A tryptophan set in a loop, with an aspartate close by on either side, is the most distinctive residue of this site on a Bacteroidota transposase IS200-like domain-containing protein. The binder is a 72-residue minibinder with two helices. All structures and binding effects described here are computed predictions, and none was measured in a laboratory.

Target sequence: MEGGYRIRDQYKPHFITATVVDWIDVFTRQNHRDCVINSMKYCMQHRGMIVYAYVIMSNHIHMVIQSETGNLSEVLRDFKKFTAKTILDTIQTEPESRRVWMLERFKKATETHSRNKNYQFWKFGNHPKEIYSRKFLWTKINYIHKNPVKAGLVRNIEDYIYSSASNYVLKDGLVDVRLAM

Starting binder: NKEEKIKDLKKAIRLMKEDIKEDLKKLTKALKFAKKHGGDPEETFRNFEKDQKDEIDDYLQDIKLILEEIKE

The predicted pose of the binder on its target:
């Protein structure tokens, strides 16, 4: 049995982690990070996704998200499906020196149904943690924003372009997140 | 409700243990695949190790917060 994580209250904000299969550092390439950014924007505009905070790390993402329409599981599933499809297509069609072994790992990660055409990009599970208080909300937002500093990528949280830290500190960012109160 | 928060604490600990166990199984498979088909098994292990430390830190932070709420 996997971790038993389920989104019970589809209206509540949740802290989400999505990790690439085998911890592959897909997001060292800007085009793949931009796919995640564009998919967030699309889901915010067309799927009722509210994003309070995010970070795109080399092999995983963290988000604090909510659904306006109470279908958070569906929105998250659609987001992951779309990003997986787009990134896999990009790996197959654009310059990528890691293409062959990455696709072999993604194909091997598919389940036992033996469909050679199918790839799995995201590791199973989202590790959803329901945001049950304002204090917990800010604990997770701060955790998200500190990730790039802890990883040694930047000195200050607002210097990392691929997170919501700049939205909170500088009122500017790649995604128009909803600032938490 | 103190009793409900104790249940939350036990759940958090159990989930952390289950996640670590599952990730170790997946690591073994990923290392074997990297050796056989491509990729660098040492890079795979380093990425796993870094992510595991971050995940454990996140769980411990959650547990600490629940403990504080129990004492309130």
């Amino acid at each position: 049995m996997e971790g038993g994580y389920r989104i019970r209250d589809q209206y509540k904000p949740h802290f989400i982690t999505a990790t690439v299969v085998d911890w592959i550092d897909v997001f060292t390439r800007q085009n793949h990070r931009d796919c995640v950014i564009n998919s967030m924007k699309y889901c915010m505009q067309h799927r009722g996704m509210i994003v309070y905070a995010y970070v795109i790390m080399s092999n995983h993402i963290h988000m604090v998200i909510q659904s306006e329409t109470g279908n958070l599981s569906e929105v998250l599933r659609d987001f992951k499906k779309f990003t997986a499809k787009t990134i896999l297509d990009t790996i197959q069609t654009e310059p990528e020196s890691r293409r062959v072994w990455m696709l072999e790992r993604f194909k091997k990660a598919t389940e036992t149904h033996s469909r050679n055409k199918n790839y799995q990009f995201w590791k199973f599970g989202n590790h959803p943690k329901e945001i049950y208080s304002r204090k917990f909300l800010w604990t997770k937002i701060n955790y998200i924003h500190k990730n790039p500093v802890k990883a040694g990528l930047v000195r200050n949280i607002e210097d990392y372009i691929y997170s919501s830290a700049s939205n909170y500190v500088l009122k500017d960012g790649l995604v128009d997140v909803r600032l938490a109160m | 409700n103190k009793e409900e928060k104790i249940k939350d604490l036990k759940k958090a600990i159990r989930l952390m243990k289950e996640d670590i166990k599952e990730d170790l199984k997946k690591l073994t498979k990923a290392l074997k695949f990297a050796k056989k088909h491509g990729g660098d098994p040492e890079e795979t292990f380093r990425n796993f190790e870094k992510d595991q430390k971050d995940e454990i830190d996140d769980y411990l932070q959650d547990i600490k917060l629940i403990l504080e709420e129990i004492k309130e």

At the outset, both binder helices meet that tryptophan, the target's Trp23, and the second continues past the target's Lys129, Lys140 and Tyr143. Each variant is made from the incumbent, the best design so far, and compared with it.

The first variant changes binder aspartate 23 to leucine and alanine 30 to arginine. The aspartate lies against target Trp23 and forms a salt bridge with Lys123, while the alanine touches target Asp22. Under these mutations, the interface is predicted to become much weaker. No reliable pose emerges, so the lost charge pair and the added bulk are only possible explanations.

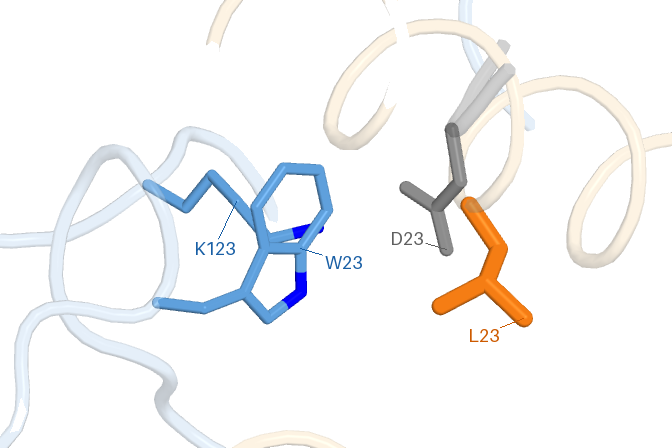
Aspartate 23 to leucine, overlaid on the earlier pose near target Trp23 and Lys123, with the old side chain gray, the new one orange and target residues blue. Here and below, any dashes link polar atoms that lie close in one sampled model; only those that persist from model to model count as bonds in the text.

Binder leucine 65, resting on target Lys135 and Phe136, changes to phenylalanine. In predicted binding, this makes the binder superior to the incumbent, which it replaces. The ring keeps both contacts and adds target Tyr132, probably covering this aromatic patch more fully. Elsewhere, binder Asp54 gains hydrogen bonds to target His60 and His62.

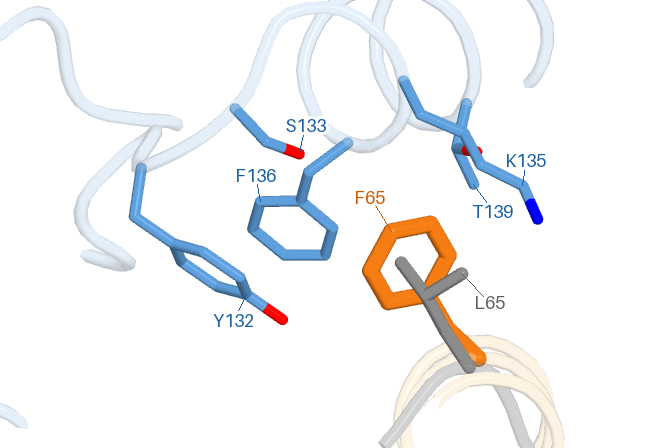
Leucine 65 to phenylalanine, with target Tyr132, Lys135 and Phe136.

Binder aspartate 58 changes to serine. The aspartate pairs with target Lys129 and Lys140 and contacts Phe15 and Tyr143. The computed verdict is neutral, and the incumbent stays. Serine hydrogen-bonds to the target's Lys129 and still touches Tyr143, which may offset the lost salt bridges.

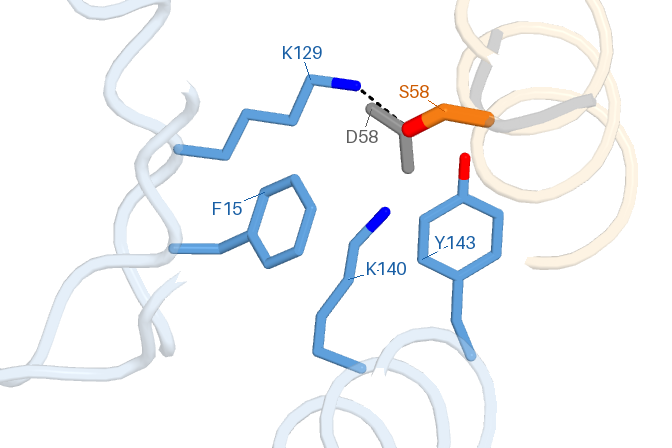
Aspartate 58 to serine, with target Phe15, Lys129, Lys140 and Tyr143.

Next, binder asparagine 47 changes to phenylalanine and glutamate 55 to glutamine. The asparagine lies against target Trp23 and hydrogen-bonds to its backbone, while its own backbone bonds to target Asn59. The glutamate bonds to target His127. After these mutations, the binder is expected to bind far more loosely. Glutamine keeps its bond, whereas phenylalanine touches target Trp23 and Asp25 with neither of the asparagine's bonds, making position 47 the likelier cause.

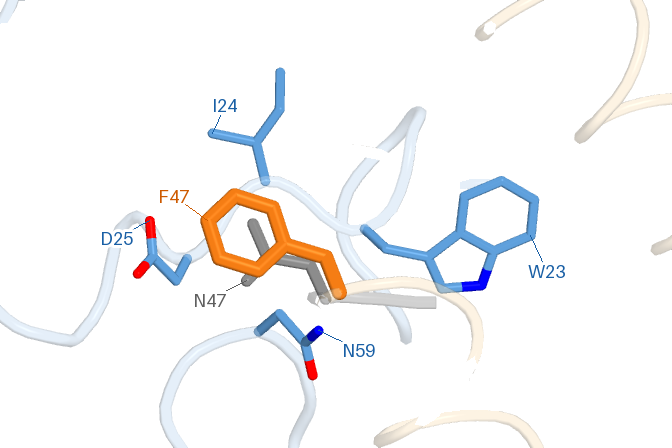
Asparagine 47 to phenylalanine, with target Trp23, Asp25 and Asn59.

Binder aspartate 23 changes to tryptophan and asparagine 47 to histidine. Both original residues touch target Trp23, and the aspartate also pairs with Lys123. The combination is a large predicted loss for binding. The complex cannot be placed with confidence. Two larger rings may crowd the target's tryptophan, although their effects cannot be separated.

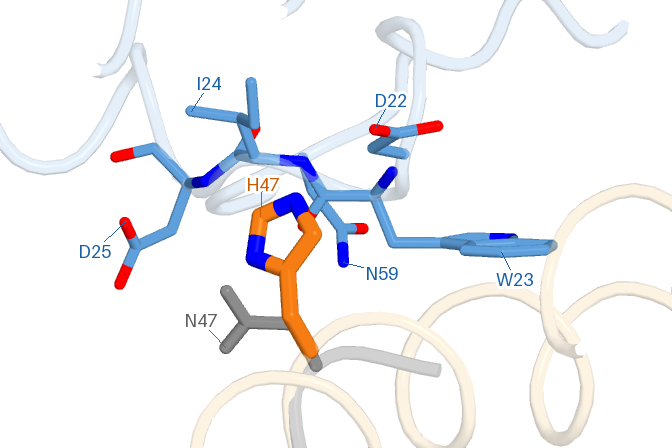
Asparagine 47 to histidine, overlaid on the earlier pose near target Trp23, Asp25 and Asn59.

Binder aspartate 8 changes to leucine and lysine 50 to tyrosine, and neither original residue has a persistent target contact. Under these mutations, the modelled interface becomes stronger, and both enter the incumbent. Leucine only grazes target Tyr132, while tyrosine settles against target Met57, Asn59 and His60. This newly covered surface plausibly explains the gain, though neither mutation is tried alone.

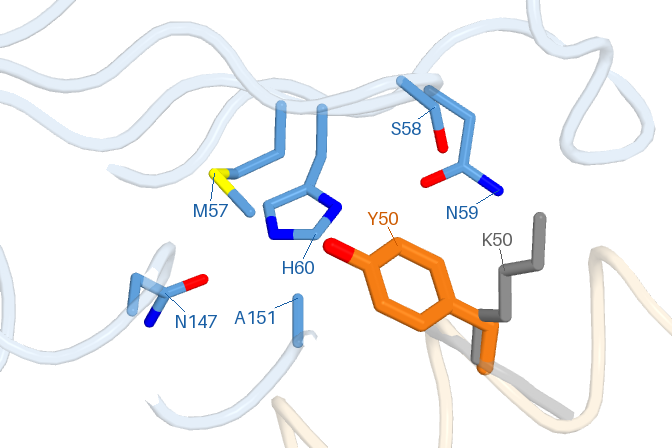
Lysine 50 to tyrosine, with target Met57, Asn59 and His60.

Binder glutamate 55, now only brushing target Thr19, Lys123 and His127, changes to methionine. Aspartate 58, still paired with target Lys129 and Lys140, changes to serine. For predicted binding, the variant is on par with the incumbent and is not adopted. Methionine finds no lasting partner and serine again bonds to target Lys129, suggesting that neither acid is essential.

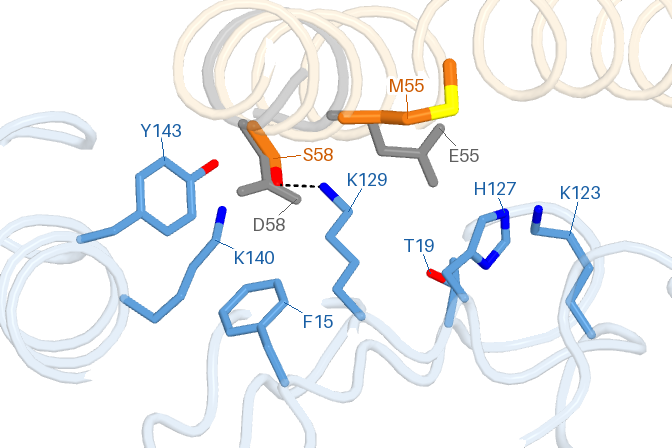
Glutamate 55 to methionine and aspartate 58 to serine, with target His127, Lys129, Lys140 and Tyr143.

Binder lysine 26, close to the like-charged target Lys123, changes to tryptophan, and aspartate 58 trades its two salt bridges for a tyrosine. The computed verdict is a heavy loss. The new tryptophan meets target Trp23, and the tyrosine contacts target Phe15, His62, Lys129 and Tyr143. Since serine is tolerated at 58, excess bulk at either position seems a better explanation than the missing salt bridges.

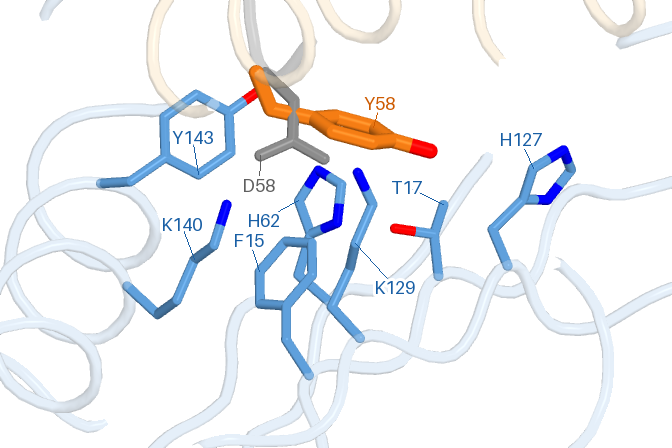
Aspartate 58 to tyrosine, with target Phe15, His62, Lys129 and Tyr143.

Binder aspartate 54 changes to methionine and aspartate 58 to alanine. The former hydrogen-bonds to target His60, His62, Tyr143 and Asn147, and the latter pairs with the two target lysines. After these mutations, the binder is expected to hold much more loosely. Methionine retains only a backbone bond to target Tyr143, which alanine also touches. Loss of the polar network at 54 is the probable cause, although alanine also lacks the bond that serine supplies at 58.

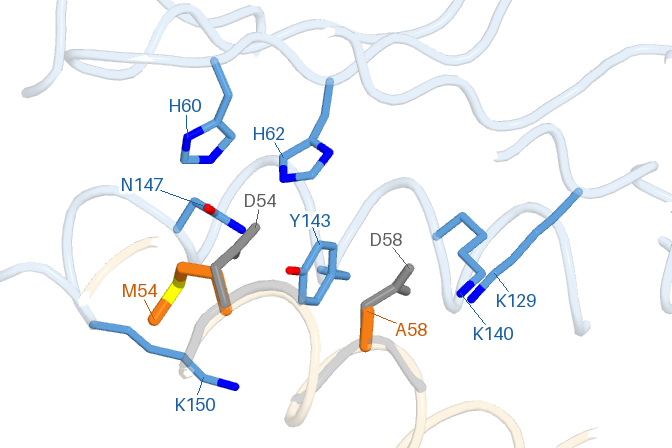
Aspartate 54 to methionine and aspartate 58 to alanine, with target His60, His62, Tyr143 and Asn147.

Binder histidine 37, in light contact with target Trp101 and Glu104, changes to lysine. The mutation is predicted to be binding-neutral and is not kept. Lysine forms a salt bridge with target Glu104, but a charge pair at the edge of an interface may barely repay the water it displaces.

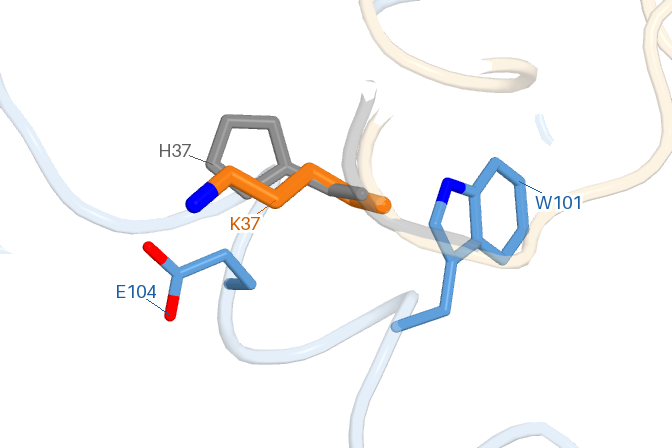
Histidine 37 to lysine, with target Trp101 and Glu104.

Binder phenylalanine 33 changes to leucine and glycine 38 to glutamate. The ring rests on target Trp101, Glu104 and Arg105, and the glycine, in the loop between the binder's helices, skims target Trp101. Under this pair, the predicted interface becomes far weaker. Leucine scarcely reaches target Arg105, glutamate has no stable partner, and binder Glu43 loses its salt bridge to target Arg98. Either reduced packing or a strained loop could be responsible.

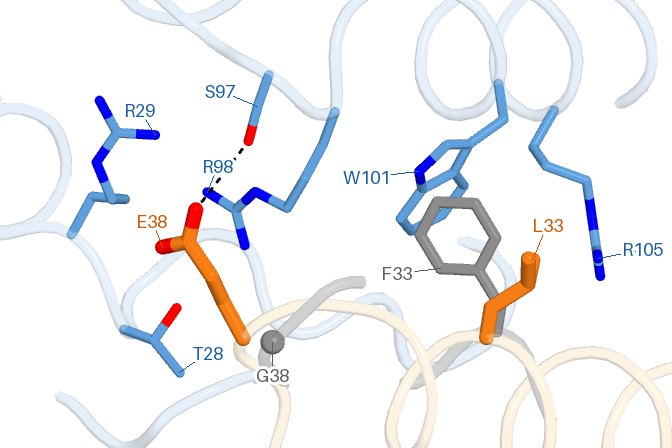
Phenylalanine 33 to leucine and glycine 38 to glutamate, with the old binder overlaid on the new pose near target Arg98, Trp101 and Arg105.

Binder leucine 15, against target Gly4 and Tyr5, changes to glutamate. Aspartate 51, hydrogen-bonded to target Trp23 and His60, changes to alanine. In modelled binding, the variant is superior to the incumbent and succeeds it. Glutamate now touches target His127, alanine stays against target Trp23, and binder Lys26 gains a bond to the backbone of target Phe124. Removing a charge beside the tryptophan may make burial easier, but the credit belongs to the pair.

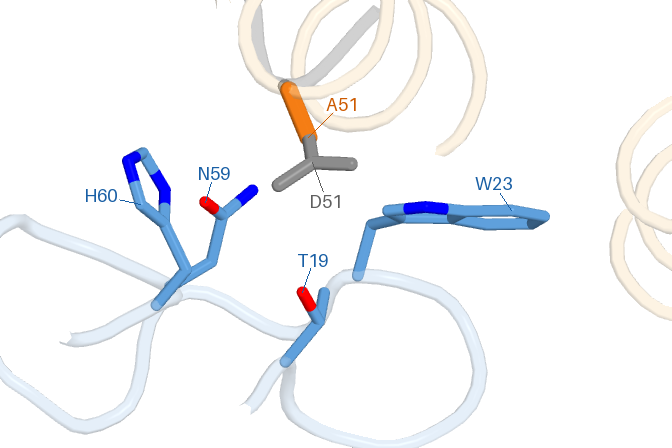
Aspartate 51 to alanine, with target Trp23, Asn59 and His60.

Binder phenylalanine 33, now lying on target Glu104 and Arg105, changes to leucine alone. The predicted verdict is neutral, so phenylalanine stays. Leucine lies along target Arg105 and Lys108, apparently an adequate substitute. This implicates glycine 38 to glutamate in the earlier loss, although the incumbent has since changed.

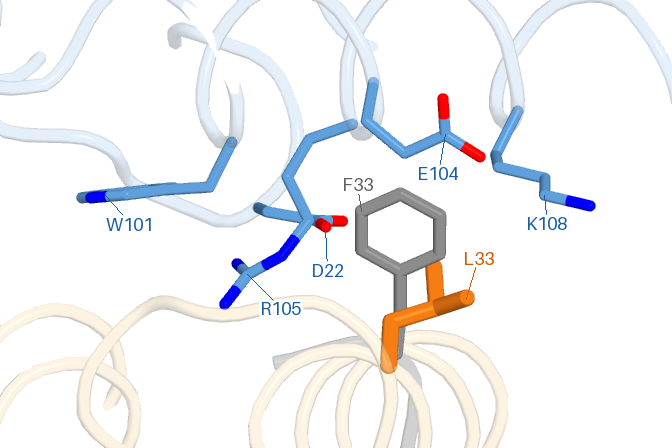
Phenylalanine 33 to leucine, with target Glu104, Arg105 and Lys108.

Binder phenylalanine 48, against target Trp23, changes to valine, as does glutamate 69, which touches and hydrogen-bonds to target Tyr132. After these mutations, predicted binding is far looser. Valine 48 still reaches the tryptophan, but valine 69 loses hold of the target. Thinner packing, the missing bond and valine's poor fit in helices could all contribute.

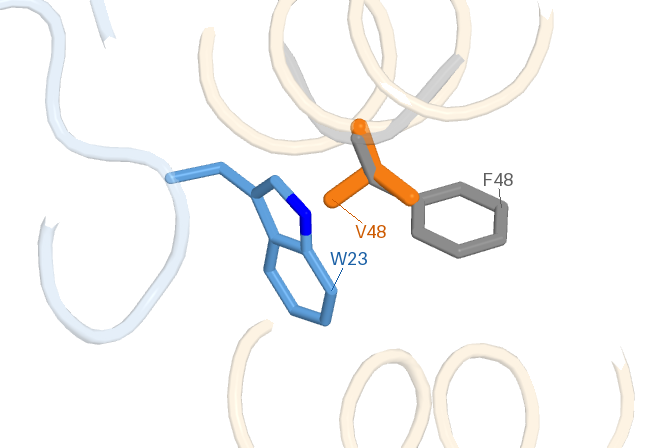
Phenylalanine 48 to valine, with target Trp23.

Binder glutamate 15, touching target His127, changes to methionine, and glutamate 69, bonded to target Tyr132, to tyrosine. The pair is a predicted loss for binding. Methionine contacts target Tyr5, His127 and Lys129, whereas tyrosine merely brushes target Lys135, and binder Glu72 loses its salt bridge to that lysine. Both replacements at 69 thus give up the bond to Tyr132, a plausible shared cause.

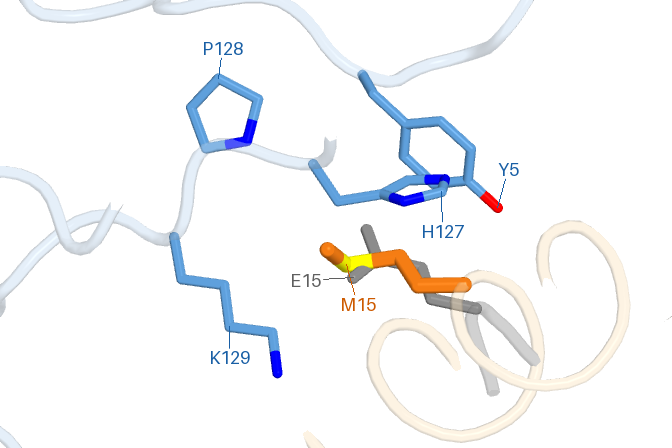
Glutamate 15 to methionine, with target Tyr5, His127 and Lys129.

Binder lysine 26 changes to methionine and alanine 30 to proline. The lysine lies along target Lys123 and bonds to the Phe124 backbone, while the alanine touches target Asp22. Under these mutations, the interface is predicted to weaken. Methionine loses the bond and only grazes target Trp23 and Lys123. Proline touches target Asp22 and Arg105 but may distort the binder's first helix.

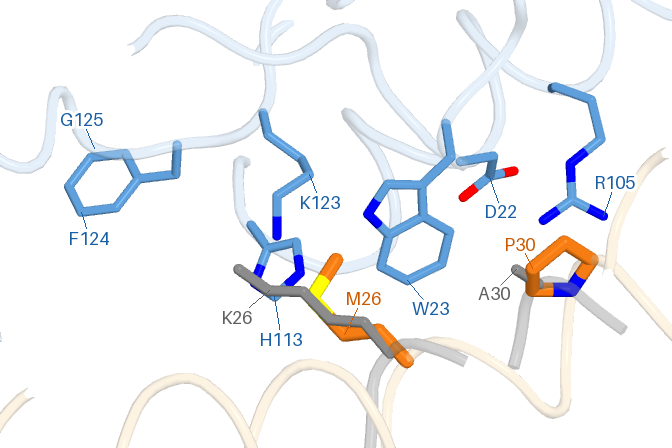
Lysine 26 to methionine and alanine 30 to proline, with target Asp22, Arg105, Lys123 and Phe124.

The best design overall carries leucine 65 to phenylalanine, aspartate 8 to leucine, lysine 50 to tyrosine, leucine 15 to glutamate and aspartate 51 to alanine. It is predicted to bind far better than the starting design, with a confidently modelled interface.

Final binder: NKEEKIKLLKKAIREMKEDIKEDLKKLTKALKFAKKHGGDPEETFRNFEYAQKDEIDDYLQDIKFILEEIKE

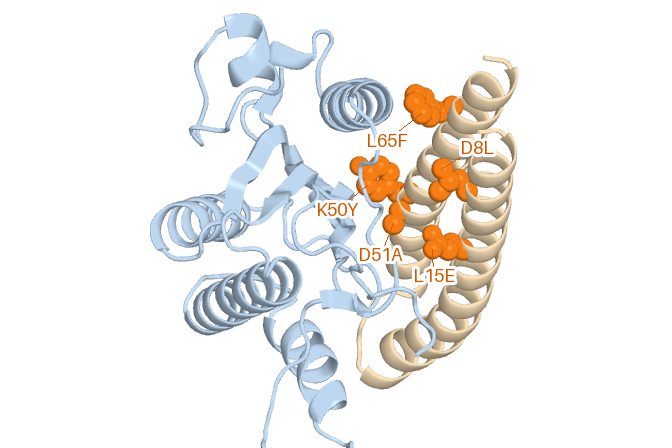
The final complex, with the target pale blue, the binder pale orange and side chains that differ from the start as orange spheres.

The predictions favor a binder that surrounds target Trp23 with Leu27, Phe48 and a small Ala51, alongside the polar Asp23 and Asn47. They favor aromatic rings at binder position 65, against target Tyr132 and Phe136, and probably at 50, against target Met57 and His60. Binder Asp54 appears to anchor the target's His60, His62, Tyr143 and Asn147, while Lys26 and Glu69 offer hydrogen bonds that seem worth keeping. There is latitude for serine at binder position 58, leucine at 33, methionine at 55 and lysine at 37. On the evidence of paired mutations, the predictions disfavor bulky replacements at 23, 26, 47 and 58, arginine or proline at 30, valine at 48 and 69, a nonpolar residue at 54, and glutamate in place of the loop's Gly38.